The target is the bacterial ribosomal RNA large subunit methyltransferase H.

Target sequence: MKITFVAVGSVKKSSIAEASADYLKRIKRYAPVDIVEVKDEGASLKMPREDVLRKEGQRILSALGQGGYTVVLADTGSSMTSAAFSKFIEGLMNQGRKNVSFVVGGAYGLHKDVYGTADLVLSLSAMTLPHDLARLFLYEQVYRAFTIMRGEPYSH

Starting binder sequence: SKLLKKAAKAKGGGDDEEEVEEELEELISDIKTLKFLQSMIEKEGGENETLVTTYRILLPLTIKKLQ

The predicted pose of the binder on its target:
């Protein structure tokens, strides 16, 4: 099963970016990984929030394509333990799913049409996270899910 | 620190000065991220394992830039 990460914007050069790249490399040992970064609009004070959400949403929908399982990340989503998340990913693989996509929104979150594609709305934390941290948390949790699934030690 | 010594040597414009400015911006951003995580961990009493794990991952990467 291929794992696709669809995110709004890029991660600036930082320790977050370095750690994210390392976790993505670790995930790639378990499964094929695609990363799709769509253009953000969130830095402009001249554009209304709804127009930002709509444009970013259209780019996300284009990146998702057809027929995949879609997980949308939001702080209002369902929470899972790491063990439950591992069982969730394993369950998708056992169902014969060819792709799972994880969607991370921009500064204003996600357009309603993106939520409309979600098979699951997932919360990584009870707290609202900055975009770059949300991406790092996601990569760390996907890696952890594979270590649990395969009975392998977590590599720090 | 090594970055401060590098900044002191970079007196001309161009690639050297731009590189130092980017490294300083990166370091400042990393420190702000650690302060944010520390504040949240303190607020929750260390009970959020994801916050603690993320702090533990990012701290050595940031310290490495100070050496």

All structures and binding outcomes described here are computed predictions, not measurements.

## Mutant 1: position 23

Aspartate in place of the binder's Glu23 is predicted to leave the interaction with the target essentially unchanged. Neither side chain makes a lasting contact with the target from this position in helix 2. The edit keeps the negative charge and removes one methylene group, a difference the interface apparently does not sense. The starting binder remains the working design.

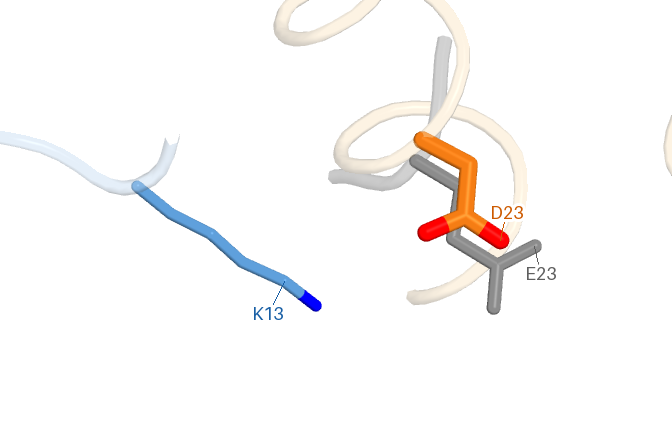
Aspartate in place of binder Glu23, shown with target Lys13; in the close-ups the old side chain is gray, the new one orange and target residues blue. Throughout, dashed lines are the polar contacts of just the one model drawn; the description keeps to bonds found in a majority of the models.

## Mutant 2: positions 33, 48 and 58

With arginine in place of Thr33, phenylalanine in place of Asn48 and phenylalanine in place of Leu58, the binding prediction is a large loss. In the working design, Thr33 of helix 2 rests against target Ile16, and the loop residue Asn48 only grazes target Ser125 and Met127. Leu58, in helix 3, nestles among target Ser15, Ile16 and Leu136.

The mutant cannot be placed reliably on the target. All three replacements are larger, so crowding is a reasonable inference, but no single edit can be blamed. None is kept.

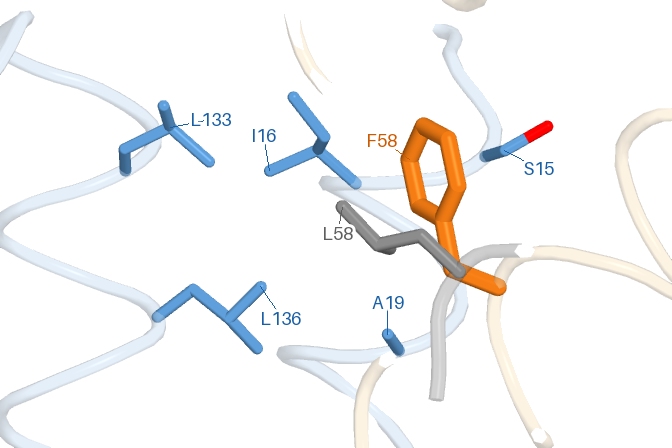
Phenylalanine in place of binder Leu58, with target Ser15, Ile16, Ala19, Leu133 and Leu136.

## Mutant 3: position 65

With glutamate in place of Lys65, the binder is expected to bind the target less well. Lys65, near the end of helix 3, forms a hydrogen bond with target Ser15, whereas the mutant's binding mode is too uncertain to assign contacts. Glutamate reverses the charge and cannot donate a hydrogen bond as lysine does, and either difference may matter. Lys65 is retained.

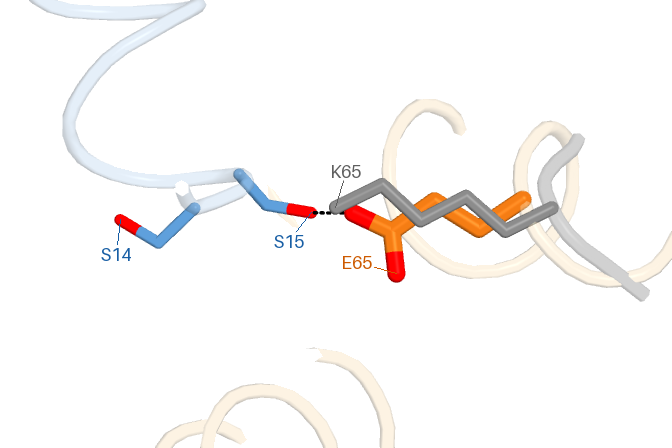
Glutamate in place of binder Lys65, with target Ser14 and Ser15.

## Mutant 4: position 58

When tryptophan stands in place of Leu58, modelled engagement with the target fades sharply. Leucine fits against target Ser15, Ile16 and Leu136, but with tryptophan no dependable arrangement of the complex emerges. Both residues are hydrophobic, so the likely problem is shape: a broad, rigid indole may not fit a space that suits a branched aliphatic chain. This lone edit also suggests that Phe58 could have contributed to the result for mutant 2. The working design keeps Leu58.

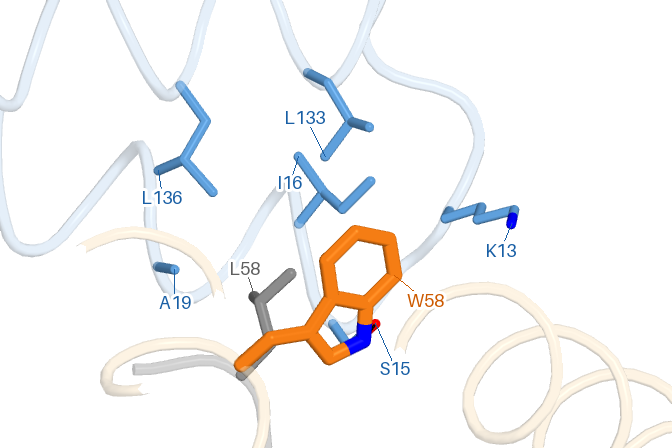
Tryptophan in place of binder Leu58, with target Lys13, Ser15, Ile16, Ala19, Leu133 and Leu136.

## Mutant 5: position 54

Valine in place of Thr54 raises the binder's predicted affinity. Threonine at this helix 3 position touches target Phe137, and valine keeps that contact while also reaching Leu136. The two side chains have nearly the same shape, but valine has a methyl group where threonine has a hydroxyl, which plausibly suits these nonpolar neighbours better.

Polar contacts appear nearby as well. Binder Thr50 now lies against target Glu140 and hydrogen-bonds to it, and binder Thr53 gains a hydrogen bond to target Arg144. The Val54 mutant becomes the working design.

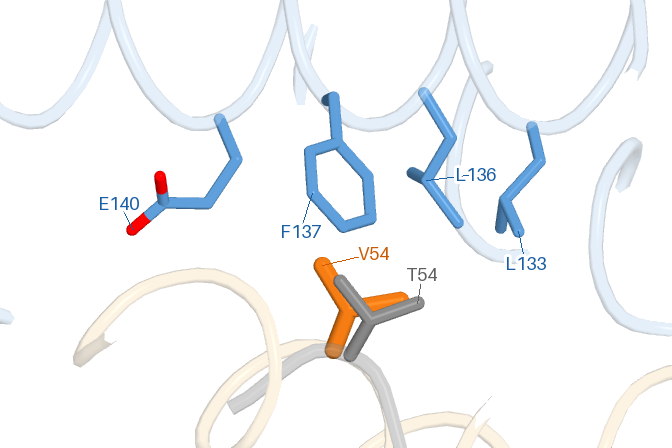
Valine in place of binder Thr54, with target Leu133, Leu136, Phe137 and Glu140.

## Mutant 6: position 29

Glutamine in place of Ser29 is predicted to weaken the interaction. Neither residue engages the target consistently from this site in helix 2. Elsewhere, binder Met40 loses its contact with target Leu129, and binder Thr50 no longer packs against target Glu140. The contacts do not reveal how the edit would cause these losses. Ser29 stays.

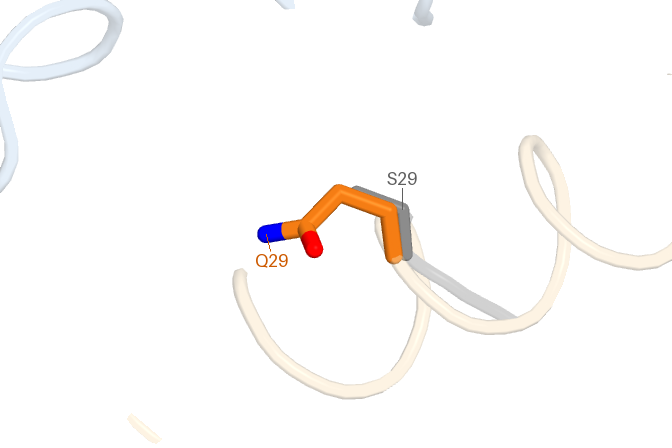
Glutamine in place of binder Ser29, with no target residue near enough to be drawn.

## Mutant 7: position 36

For isoleucine in place of Phe36, the computed result is a loss of binding strength. The phenylalanine ring extends from helix 2 to cover target Pro130 and Leu133, while isoleucine only brushes Pro130. Aromatic faces often stack well against proline, and the shorter, branched side chain seems to lack the reach and area this patch needs. The working design keeps Phe36.

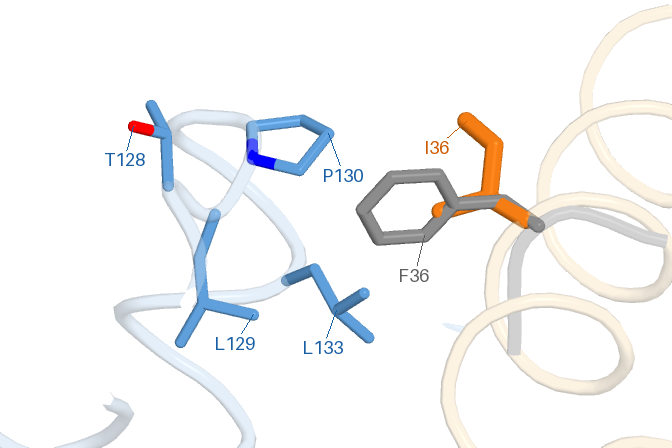
Isoleucine in place of binder Phe36, with target Thr128, Leu129, Pro130 and Leu133.

## Mutant 8: position 65

With leucine in place of Lys65, the binder is expected to bind much less well. In the current working design, Lys65 makes only glancing contact with target Ser14 and Ser15, and leucine holds no contact at all. Farther away, binder Met40 separates from target Leu129, and binder Thr50 loses both its packing and its hydrogen bond with target Glu140.

The local change seems too small to explain so large an effect. Glutamate and leucine both remove a positive charge, however, so lysine may help electrostatically, perhaps through target Glu18. Lys65 is again retained.

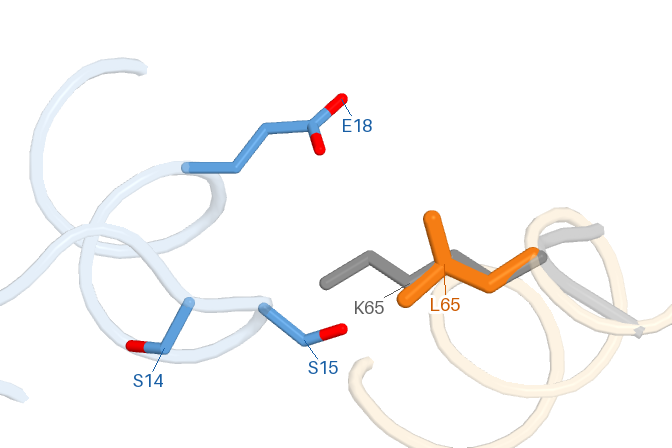
Leucine in place of binder Lys65, with target Ser14, Ser15 and Glu18.

## Mutant 9: position 30

With proline in place of Asp30, predicted engagement falls steeply. Asp30 sits in helix 2 against target Ser15 and hydrogen-bonds to both its side chain and its backbone. The proline mutant has no reliably modelled position on the target. Proline cannot reproduce those bonds and, lacking a backbone amide hydrogen, may also distort the helix; this mutant does not separate the two effects. Asp30 stays.

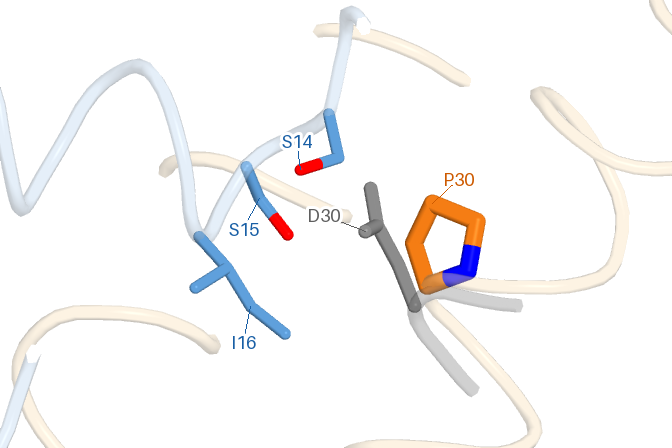
Proline in place of binder Asp30, with target Ser14, Ser15 and Ile16.

## Mutant 10: positions 50, 51 and 54

Glutamate in place of Thr50, histidine in place of Leu51 and alanine in place of Val54 together make the binder far less potent in the model. All three positions are in helix 3. Thr50 hydrogen-bonds to target Glu140 and Gln141, whereas Glu50 keeps only a contact with Phe137 and brings a like charge toward Glu140. His51 trades leucine's contact with target Phe137 for Met127 and Leu129. Ala54 falls short of both Leu136 and Phe137.

Binder Thr33, Thr53 and Leu61 gain contacts, but binder Glu49 loses its salt bridge to target Arg144, and binder Leu37 and Met40 lose some packing. Charge repulsion and thinner hydrophobic coverage probably contribute, in unknown shares. The edits are discarded.

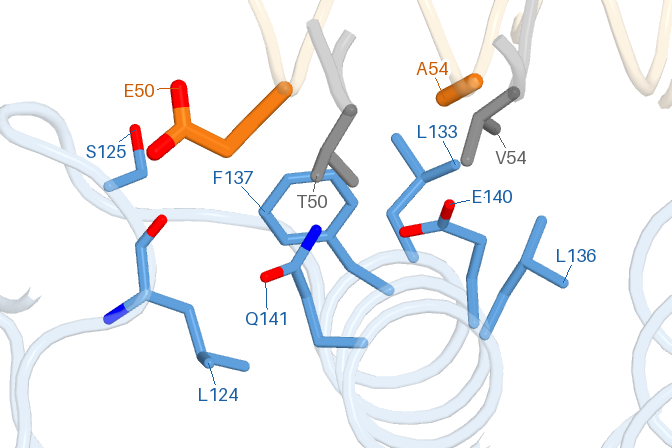
Glutamate in place of binder Thr50 and alanine in place of Val54, with target residues including Leu136, Phe137, Glu140 and Gln141.

## Mutant 11: positions 9, 44 and 46

The combination of alanine in place of Lys9, methionine in place of Glu44 and threonine in place of Gly46 is predicted to strengthen the interaction. Position 9 in helix 1 and position 46 in the loop have no persistent target contact before or after. In helix 2, Glu44 only skims target Met127, while Met44 settles against it.

A flexible nonpolar side chain should suit a methionine neighbour better than a carboxylate does. This is the most visible explanation, although effects of the other edits on the binder's fold cannot be excluded. All three enter the working design.

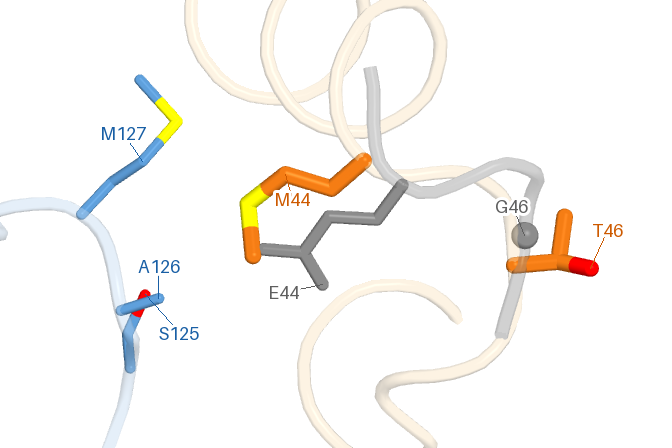
Methionine in place of binder Glu44 and threonine in place of Gly46, with target Ser125, Ala126 and Met127.

## Mutant 12: positions 40, 51 and 58

For aspartate in place of Met40, tryptophan in place of Leu51 and tyrosine in place of Leu58, the prediction is a severe loss of binding. In the working design, Met40 of helix 2 lies against target Met127 and Leu129. Leu51 meets target Phe137, and Leu58 meets Ser15, Ile16 and Leu136.

The mutant yields no trustworthy binding mode. It puts a charge beside a nonpolar patch and bulky rings where leucines fit, and any of these could be responsible. The result is consistent with the earlier aromatic replacements at position 58. None of the edits is carried forward.

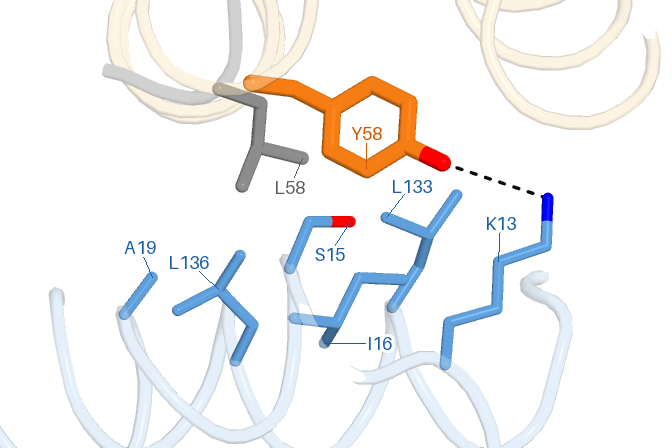
Tyrosine in place of binder Leu58, with target Lys13, Ser15, Ile16, Ala19, Leu133 and Leu136.

## Mutant 13: position 29

With glutamine in place of Ser29, now in the updated working design, the binder is expected to bind about as well as before. Once more, neither residue holds a contact with the target. The penalty predicted for mutant 6 does not recur, so it may depend on the surrounding sequence or reflect variability in the prediction. Ser29 is left in place.

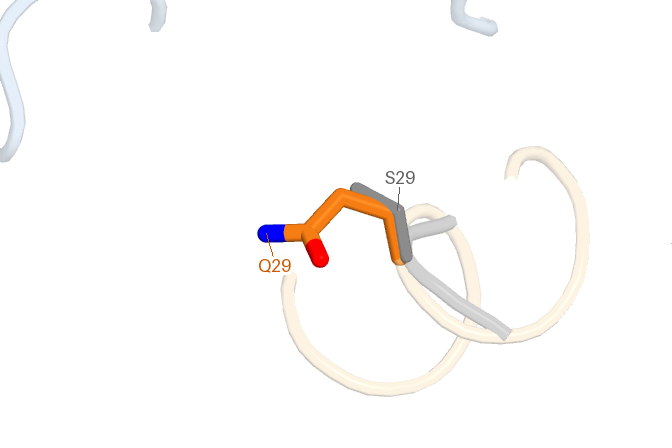
Glutamine in place of binder Ser29, with no target residue within drawing distance.

## Mutant 14: positions 44, 50 and 54

With threonine in place of Met44, histidine in place of Thr50 and isoleucine in place of Val54, modelled engagement declines. Thr44 still touches target Met127. His50 keeps the contact with target Phe137 and the hydrogen bond to Gln141, but gives up Glu140. Ile54 retains target Leu136 and Phe137 and adds Glu140.

Binder Leu61 gains target Ala19, while binder Leu37 loses target Phe137 and the salt bridge between binder Glu49 and target Arg144 disappears. The larger residues at 50 and 54 may shift helix 3 away from its polar partners, but no edit is tested alone. The working design is unchanged.

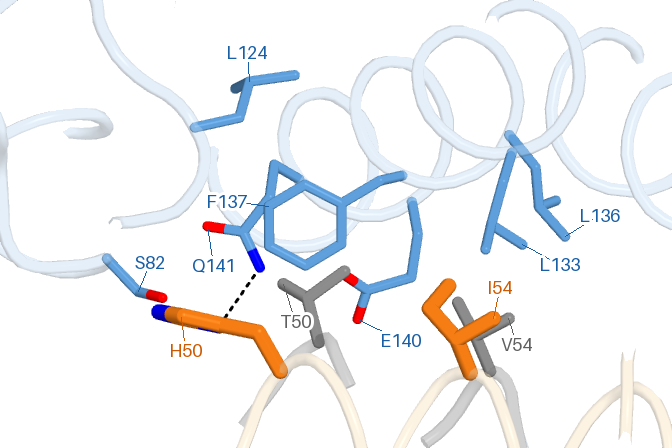
Histidine in place of binder Thr50 and isoleucine in place of Val54, with target residues including Leu136, Phe137, Glu140 and Gln141.

## Mutant 15: position 57

Valine in place of Ile57 leaves predicted affinity about level. Ile57 in helix 3 leans on target Tyr23, whereas the shorter valine only grazes Tyr23 and Ala19. Meanwhile, binder Thr50 gains packing against target Gln141, and binder Val54 against target Glu140, which may offset the looser fit. Ile57 is kept.

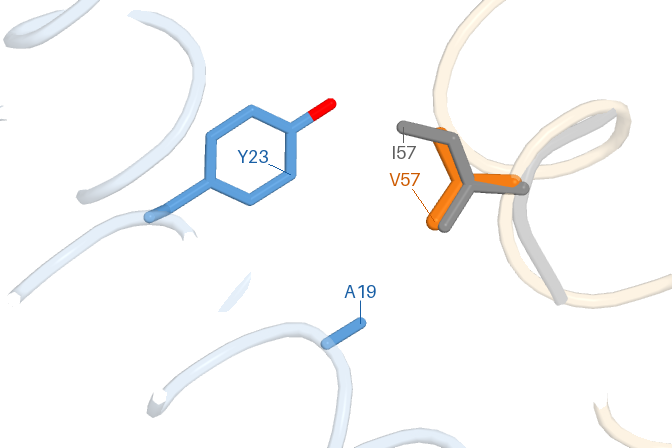
Valine in place of binder Ile57, with target Ala19 and Tyr23.

## Mutant 16: position 60

Arginine in place of Pro60 is predicted to strengthen the interaction. Neither residue makes a sustained target contact, but others along helix 3 do gain them: binder Thr50 with target Gln141, Val54 with Glu140, and Leu61 with Ala19. Binder Glu49 loses its packing against target Arg144 while keeping the salt bridge.

Arginine suits a helix far better than proline does, so the benefit may come from a more regular helix 3. Mutant 15 gains some of the same contacts without improving, so those alone are an incomplete explanation. Arg60 is carried forward.

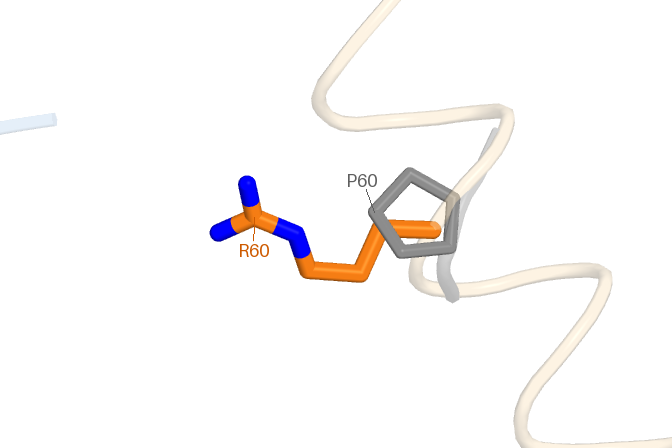
Arginine in place of binder Pro60, with no target residue close enough to appear.

## Final design and target preferences

The best design overall is mutant 16, which differs from the start by Ala9, Met44, Thr46, Val54 and Arg60. It is predicted to bind far better than the starting binder, and its interface is modelled with confidence.

Final binder sequence: SKLLKKAAAAKGGGDDEEEVEEELEELISDIKTLKFLQSMIEKMGTENETLVTVYRILLRLTIKKLQ

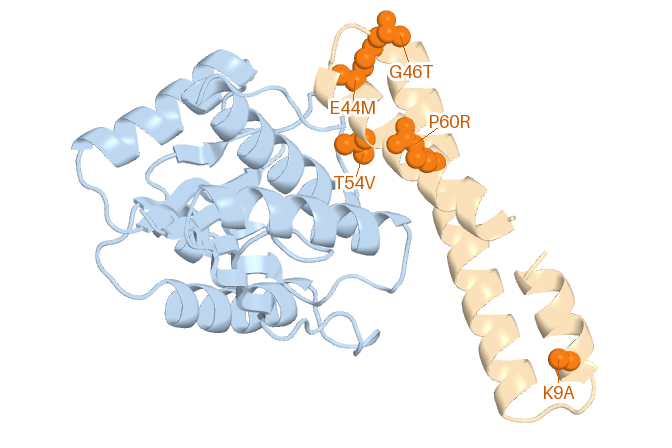
The whole final complex, with the target pale blue, the binder pale orange and side chains that differ from the start as orange spheres.

The predictions favor a closely fitted hydrophobic face on binder helices 2 and 3. Its best-supported features are leucine at 58 against target Ile16 and Leu136, valine at 54 against Leu136 and Phe137, and phenylalanine at 36 over Pro130 and Leu133. Binder Leu37 and Leu51 add coverage of target Phe137, and Met40 and Met44 meet target Met127, though none of these is tested singly. Position 57 accepts isoleucine or valine beside target Tyr23.

Around this face, the favored design has polar partners for the target's polar groups: Asp30 for Ser15, a small hydrogen-bonding Thr50 for Glu140 and Gln141, and Glu49 for Arg144. Lysine is preferred at 65 despite its slight contact.

The predictions argue against aromatic bulk at 58, isoleucine at 36, glutamate or leucine at 65, and proline at helical positions 30 and 60. More tentatively, since the evidence comes from combined edits, they disfavor acidic residues at 40 and 50, histidine at 50, and histidine or tryptophan at 51.